Q: The target is the bacterial ribosomal RNA small subunit methyltransferase G.

Target sequence: MSRLPLTPAEQAHLRLLERWRKAMNLIGPGPAEPHFEDAARAVGWLEAPEGLWADLGSGAGFPGVALAARFPSLRVWLVEPRARRAAFLEQVAAEAGLGNVTVQRCRSETLNDTFFDGVVSRAYKPPEAFLEDAARLLRPGGIAILMLARQDPPPAPGLEVFHVEHYALEGRPRAAVAYRATDKKAG

Starting binder: MKKIEERIDKMGFSIEEIREILKKKTGKSFYHALRLIALIVLPPDDDVDVDEETIENFYKAIA

Predicted starting complex, target first:
């Protein structure tokens, strides 16, 4: 088990995070690097993901920036309603040269049903609420990735677990649980 | 103005550092950096936006 190296885009993300973290509460105290490891482990196992993905409640850009940087053929929406945080994400996309990123300054509730091929989140909502969003937002066969600390994945109507990425972050167990959207209903 | 400079100082920057950050940037990178700085300095909260005219006036005041 080893850390994945940062892509050039993620290196730019780290530099901007360090520049602005004191003026903004982008991440808590402590080193920034574990956030990048967390994101890389959560999405780095994906094999040729396709289509349009959303990072719900992107905040400082985890894991959405890693997703966009590591899979350039995806289109990634960084969904963040707070103006200052959205502006930070815009600067990250511009400085990192991430042409596949769109920052969407909105709440997840305003996003169209059945619109995304993937959704990801870290600590945006309680797990159950994120999974309700995911079931609404995903196209059939789409993927939801839920980043968890020490919780079992909750039941998720309309979604089935197909992969769990287990890892340790600074000695603490973490999991990225991947759900696939099943048929919603007969009709 | 003196208020803007005081708020920049509370962020942990000098106005000269802000000018240097902006000086090194062009195109979209300049715009996004300027907009981010204005949003850190001017509104009271994380979720409060500012319009383009306000951003332009902010730049005139610090440039």
């Amino acid at each position: 088990m080893s850390r994945l190296p940062l892509t050039p885009a993620e290196q730019a993300h780290l530099r901007l995070l360090e520049r602005w973290r004191k003026a903004m509460n982008l991440i808590g105290p402590g080193p920034a690097e574990p956030h990048f490891e967390d994101a890389a482990r959560a999405v780095g196992w994906l094999e040729a993901p396709e289509g349009l993905w959303a990072d719900l409640g992107s905040g400082a850009g985890f894991p959405g920036v890693a997703l966009a940087a590591r899979f350039p053929s995806l289109r990634v929406w960084l969904v963040e309603p707070r103006a200052r945080r959205a502006a930070f994400l815009e600067q990250v996309a511009a400085e990192a040269g991430l042409g596949n990123v769109t920052v969407q300054r909105c709440r997840s509730e305003t996003l169209n049903d059945t619109f995304f091929d993937g959704v990801v989140s870290r600590a945006y909502k309680p797990p159950e609420a994120f999974l309700e969003d995911a079931a609404r937002l995903l196209r059939p066969g789409g993927i939801a990735i839920l980043m968890l600390a020490r919780q079992d994945p909750p039941p998720a109507p309309g979604l089935e677990v197909f992969h769990v990425e287990h890892y340790a972050l600074e000695g603490r167990p973490r999991a990225a649980v991947a759900y696939r959207a099943t048929d919603k209903k007969a009709g | 103005m003196k208020k803007i400079e005081e708020r920049i100082d509370k962020m942990g920057f000098s106005i000269e550092e802000i000018r240097e950050i902006l000086k090194k940037k062009t195109g979209k990178s300049f715009y996004h950096a300027l907009r981010l700085i204005a949003l850190i300095v001017l509104p009271p909260d994380d979720d409060v936006d500012v319009d383009e005219e306000t951003i332009e006036n902010f730049y005139k005041a610090i440039a």

All structures and binding outcomes here are computed, not measured.

What comes of the first trial, I to M at position 21 and D to N at position 46?

A: It scores below the starting binder, which remains the parent sequence. In the binder's second helix, M21 keeps isoleucine's contacts with target R19 and W20. Loop residue D46 has backbone hydrogen bonds to target A83 and R84 and a salt bridge to R85, whereas N46 makes no lasting contact. Removing a negative charge beside these arginines is the likely cost.

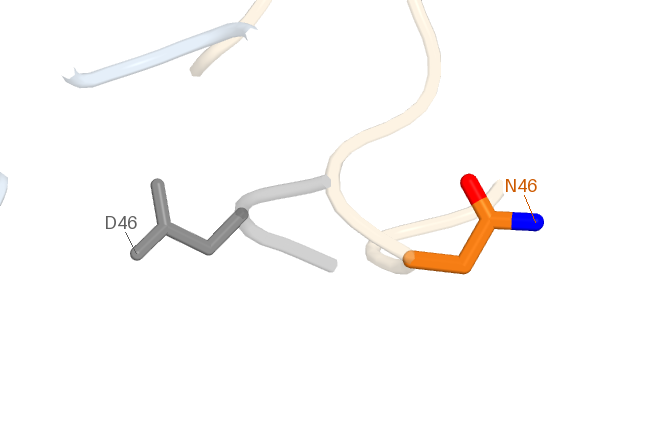
D to N at position 46, with the old binder overlaid on the new pose and no target residue near enough to draw; old side chains are gray, new ones orange and, in other close-ups, target residues blue. These views use one predicted model apiece and draw its polar contacts as dashes; some don't hold up in repeat predictions, and the text doesn't count them.

Q: And M to I at position 11 with I to L at position 40?

A: Predicted affinity increases, and both enter the parent sequence. I11, in the first helix, still touches target A23. L40, in the third, gives up A23 but keeps W20, M24 and R84. Binder G12 and F13 now engage target K22, so the reshaped hydrophobic side chains may seat that loop better.

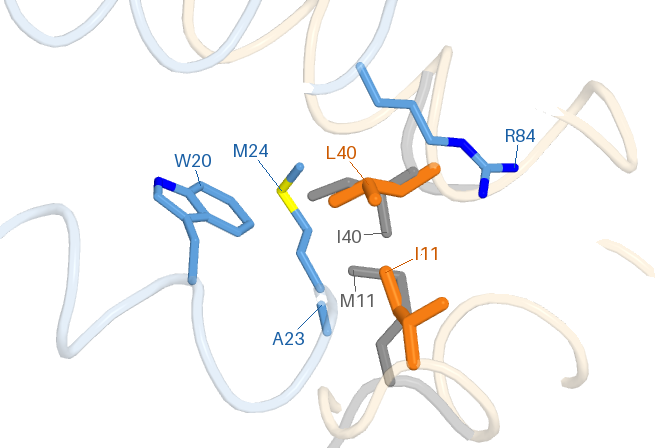
The substitutions at 11 and 40, with target W20, A23, M24 and R84.

Q: What about K to R at position 25 and A to V at position 33?

A: The pair ranks worse. Binder R25 keeps lysine's salt bridge to target E95 and its proximity to the like-charged R19. V33 presses against target W20 and Q91, where alanine only grazes Q91, but binder I21 loses R19. The added bulk may displace neighboring packing.

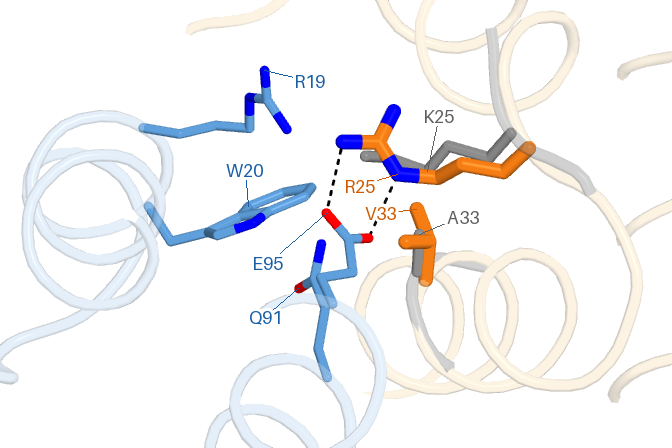
The substitutions at 25 and 33, with target R19, W20, Q91 and E95.

Q: Next is I to V at position 11 and K to L at position 28.

A: The modelled interface deteriorates sharply. The shorter V11 only skims target A23, and binder L40 loses R84. Position 28 hardly reaches target A94 either way. Lost reach at 11 may contribute, though the contacts leave so large a drop unexplained.

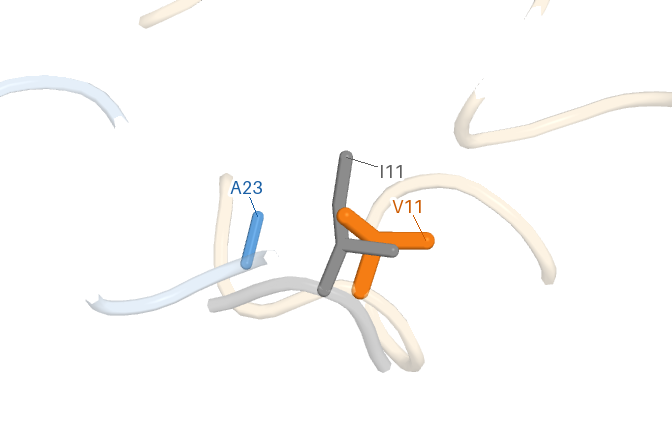
I to V at position 11, with target A23.

Q: How do F to Y at position 13 and L to I at position 39 fare?

A: They are predicted to destabilize the complex. Binder Y13 retains phenylalanine's contacts with target W20, K22 and A23 and adds a hydrogen bond to R19's backbone. I39, in the third helix, stays against target A83 and R84 but loses its backbone hydrogen bond to R84. The new polar contact evidently cannot carry the pair.

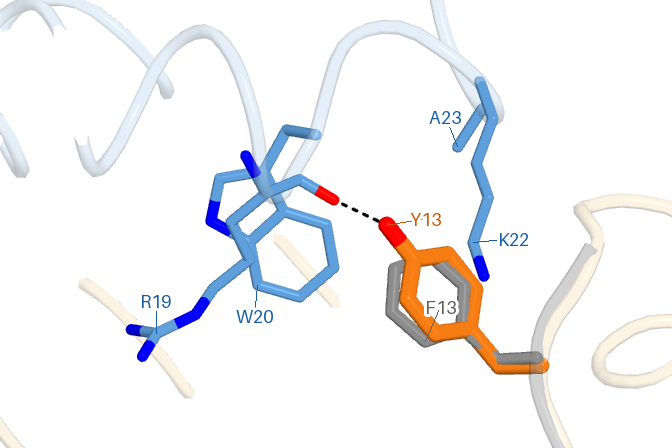
F to Y at position 13, with target R19, W20, K22 and A23.

Q: And L to I at position 36 with L to H at position 39?

A: This scores far below the parent sequence, with no reliable placement of the binder. L36 ordinarily nestles among target W20, M24, A87 and F88. Isoleucine branches closer to the backbone and may fit poorly there, although histidine could also be responsible.

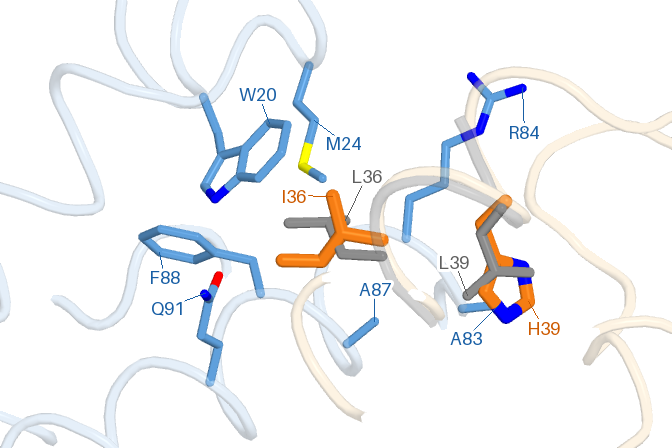
The substitutions at 36 and 39, with target W20, M24, A83, R84, A87, F88 and Q91.

Q: What follows from F to D at position 13 and L to D at position 39?

A: Predicted affinity decreases steeply, and the pose becomes uncertain. Aspartate probably cannot replace the binder's ring against target W20 and A23, or leucine's reach toward A83 and R84.

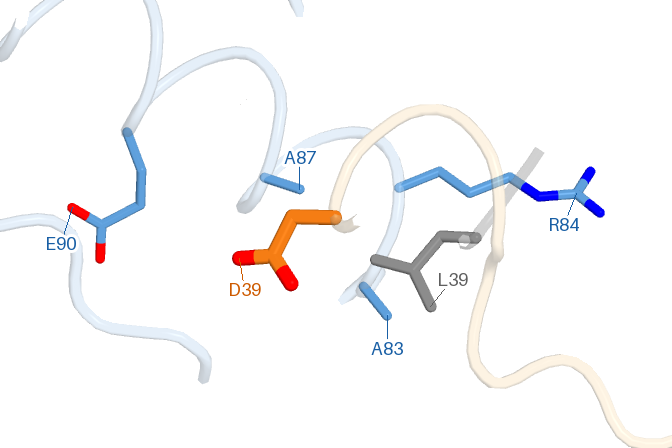
L to D at position 39, overlaid on the earlier pose, with target A83, R84, A87 and E90.

Q: How about F to W at position 13 and I to K at position 21?

A: The variant ranks far worse. Binder W13 keeps target W20 and A23, but the loop loses K22. K21 scarcely reaches target R19 and W20, plausibly because it brings a positive charge toward arginine where isoleucine offers nonpolar packing.

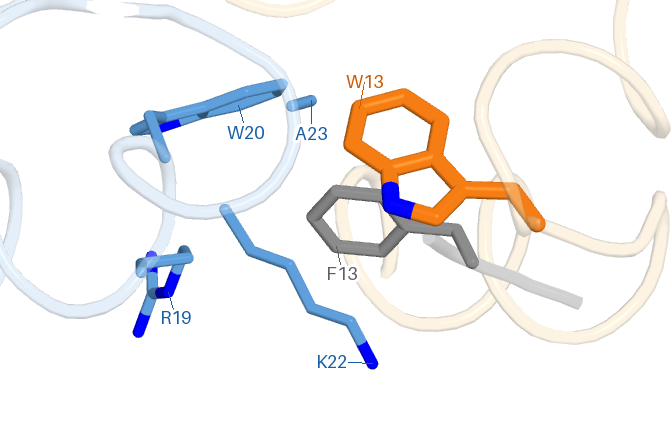
F to W at position 13, with target R19, W20, K22 and A23.

Q: And I to W at position 21 with P to A at position 44?

A: The modelled interface deteriorates. Binder W21 keeps target R19 and W20 and adds Q91, but G12 and F13 lose target K22, perhaps displaced by the large ring. Loop position 44 only brushes target R84 either way.

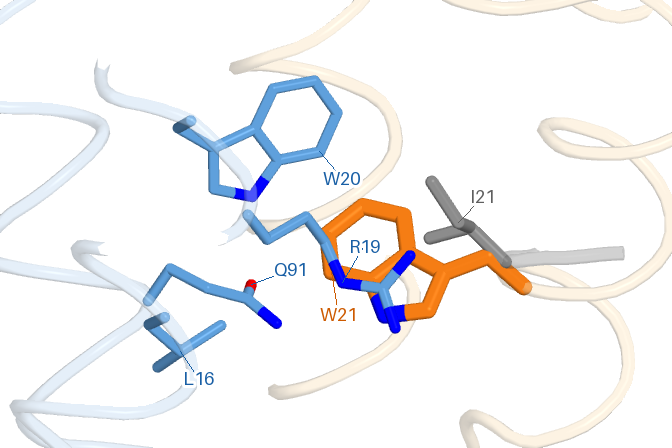
I to W at position 21, with target L16, R19, W20 and Q91.

Q: What happens with I to K at position 37 and D to N at position 49?

A: They are predicted to destabilize the complex greatly, leaving no dependable pose. Binder I37 normally rests on target W20, and D49 forms a salt bridge with R105. Charging the former or neutralizing the latter could explain the loss.

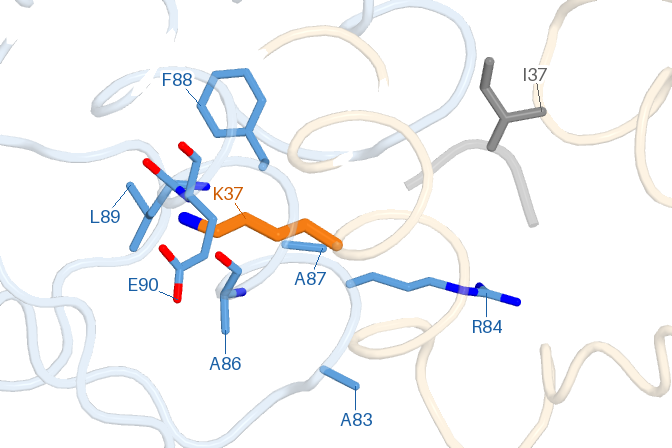
I to K at position 37, overlaid on the earlier pose, with target A83, R84, A86, A87, F88, L89 and E90.

Q: Next comes L to Y at position 36 and P to D at position 44.

A: This scores above the parent sequence, and both substitutions are kept. Binder Y36 meets the same target residues as leucine: W20, M24, A87 and F88. Binder I18 gains W20, while L40 loses R84. The ring may fill the hydrophobic site better, though D44, despite minimal contact, could help through its charge near target R84.

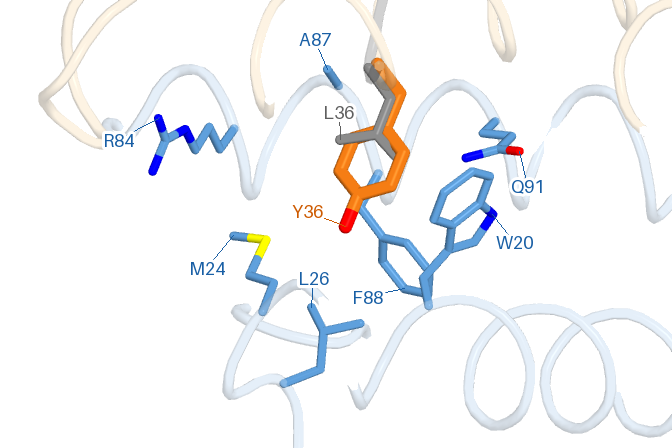
L to Y at position 36, with target W20, M24, L26, R84, A87, F88 and Q91.

Q: And L to G at position 39 with D to F at position 46?

A: Predicted affinity decreases greatly, and no trustworthy pose emerges. Glycine tends to loosen helices, while phenylalanine cannot reproduce binder D46's salt bridge to target R85. Either could unseat this end of the binder.

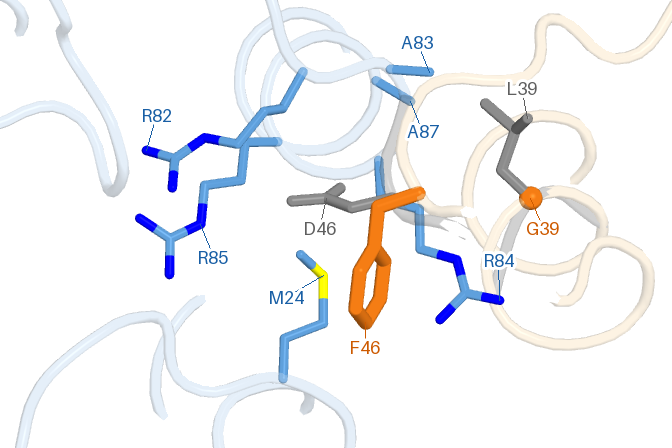
The substitutions at 39 and 46, with target M24, R82, A83, R84, R85 and A87.

Q: What about H to Y at position 32 and L to Q at position 39?

A: The modelled interface improves, making this the parent sequence. In the third helix, Y32 keeps target E90 and A94 but releases Q91, which binder Y36 picks up. Q39 trades a backbone hydrogen bond to target R84 for packing against A83, R84 and A87. Long, neutral glutamine may suit this partly polar surface, though neither substitution is isolated.

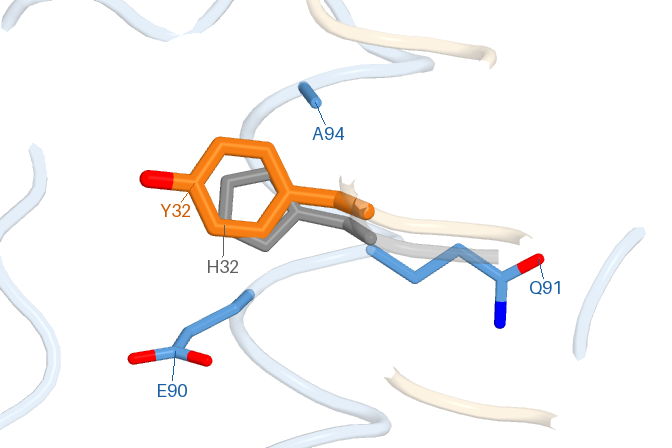
H to Y at position 32, with target E90, Q91 and A94.

Q: How do A to M at position 33 and R to K at position 35 compare?

A: They rank far worse. Binder K35 preserves arginine's salt bridge with target E90. M33 reaches target W20 and Q91, but binder I18 loses W20 and the G12–F13 loop loses K22, suggesting that methionine crowds the site.

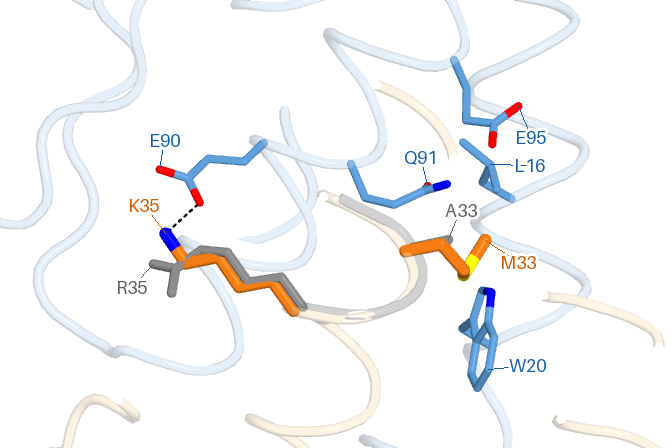
The substitutions at 33 and 35, with target L16, W20, E90, Q91 and E95.

Q: And F to I at position 13 with A to M at position 33?

A: The result scores far below the parent sequence, and the binder's placement is unresolved. Losing its flat ring against target W20, K22 and A23 may compound crowding at 33.

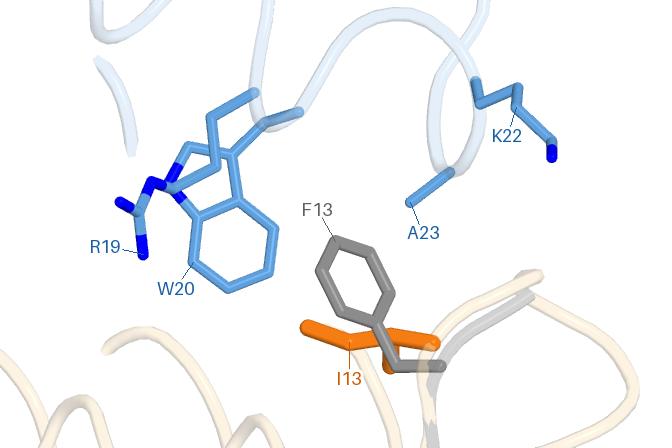
F to I at position 13, with target R19, W20, K22 and A23.

Q: What about A to M at position 33 with Y to L at position 36?

A: Predicted affinity decreases sharply. Binder L36 keeps the hydrophobic contacts but loses target Q91, which M33 engages along with W20. Binder residues 11 to 13 lose contacts with target K22 and A23. That loop slipping again casts suspicion on methionine, though it never appears alone.

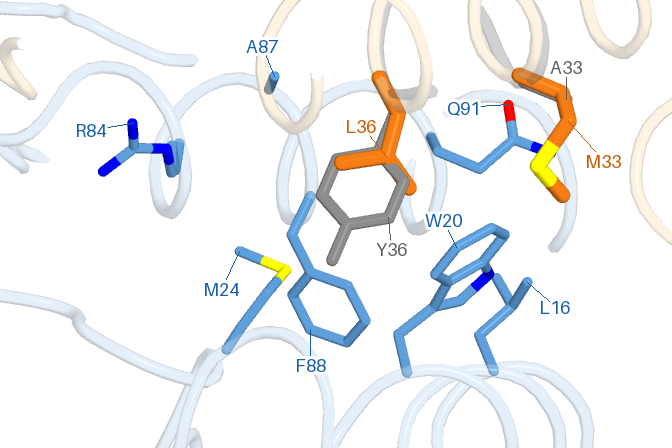
The substitutions at 33 and 36, with target L16, W20, M24, R84, A87, F88 and Q91.

Q: And Y to H at position 32 with D to A at position 49?

A: This pair is predicted to destabilize the complex considerably. Binder H32 keeps target E90 and A94 and regains Q91, while A49 forfeits the salt bridge to target R105. That charge probably matters, although losing tyrosine may contribute.

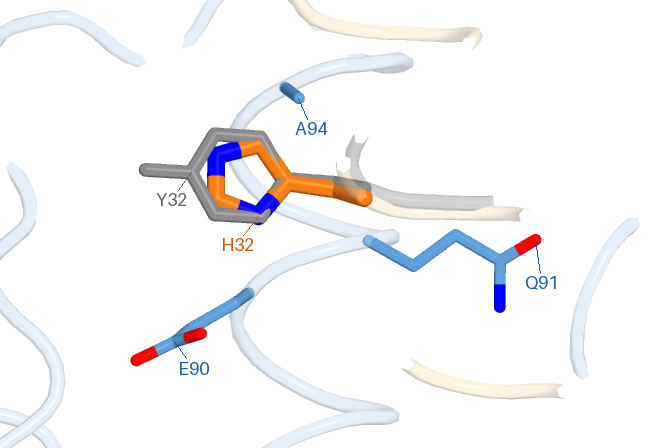
Y to H at position 32, with target E90, Q91 and A94.

Q: Which design ranks best overall?

A: The one carrying I11, Y32, Y36, Q39, L40 and D44, which scores far above the start and has a confidently predicted interface.

Final binder: MKKIEERIDKIGFSIEEIREILKKKTGKSFYYALRYIAQLVLPDDDDVDVDEETIENFYKAIA

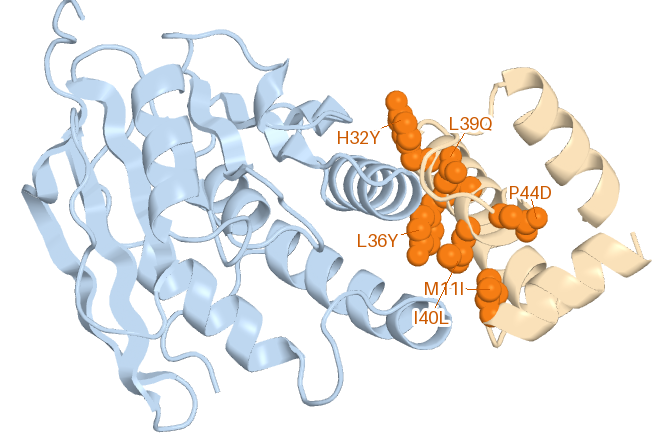
The final complex, with the target pale blue, the binder pale orange and side chains differing from the start as orange spheres.

Q: What does this target want from a binder?

A: The predictions favor a hydrophobic core around target W20, A23 and M24, supplied by binder I11, F13, I18, I21, Y36, I37 and L40, with G12's backbone holding target K22. Y32 and Q39 cover the target helix running from A83 to A94. Complementary charges line the edges: binder D46 and D49 face target R84 and R105, while K25 and R35 face E95 and E90.

Because substitutions come in pairs, individual effects remain inferences. Still, the predictions favor keeping position 33 small and phenylalanine at 13, and avoiding charges at 21 and 37, aspartate or glycine at 39, and loss of the acids at 46 and 49.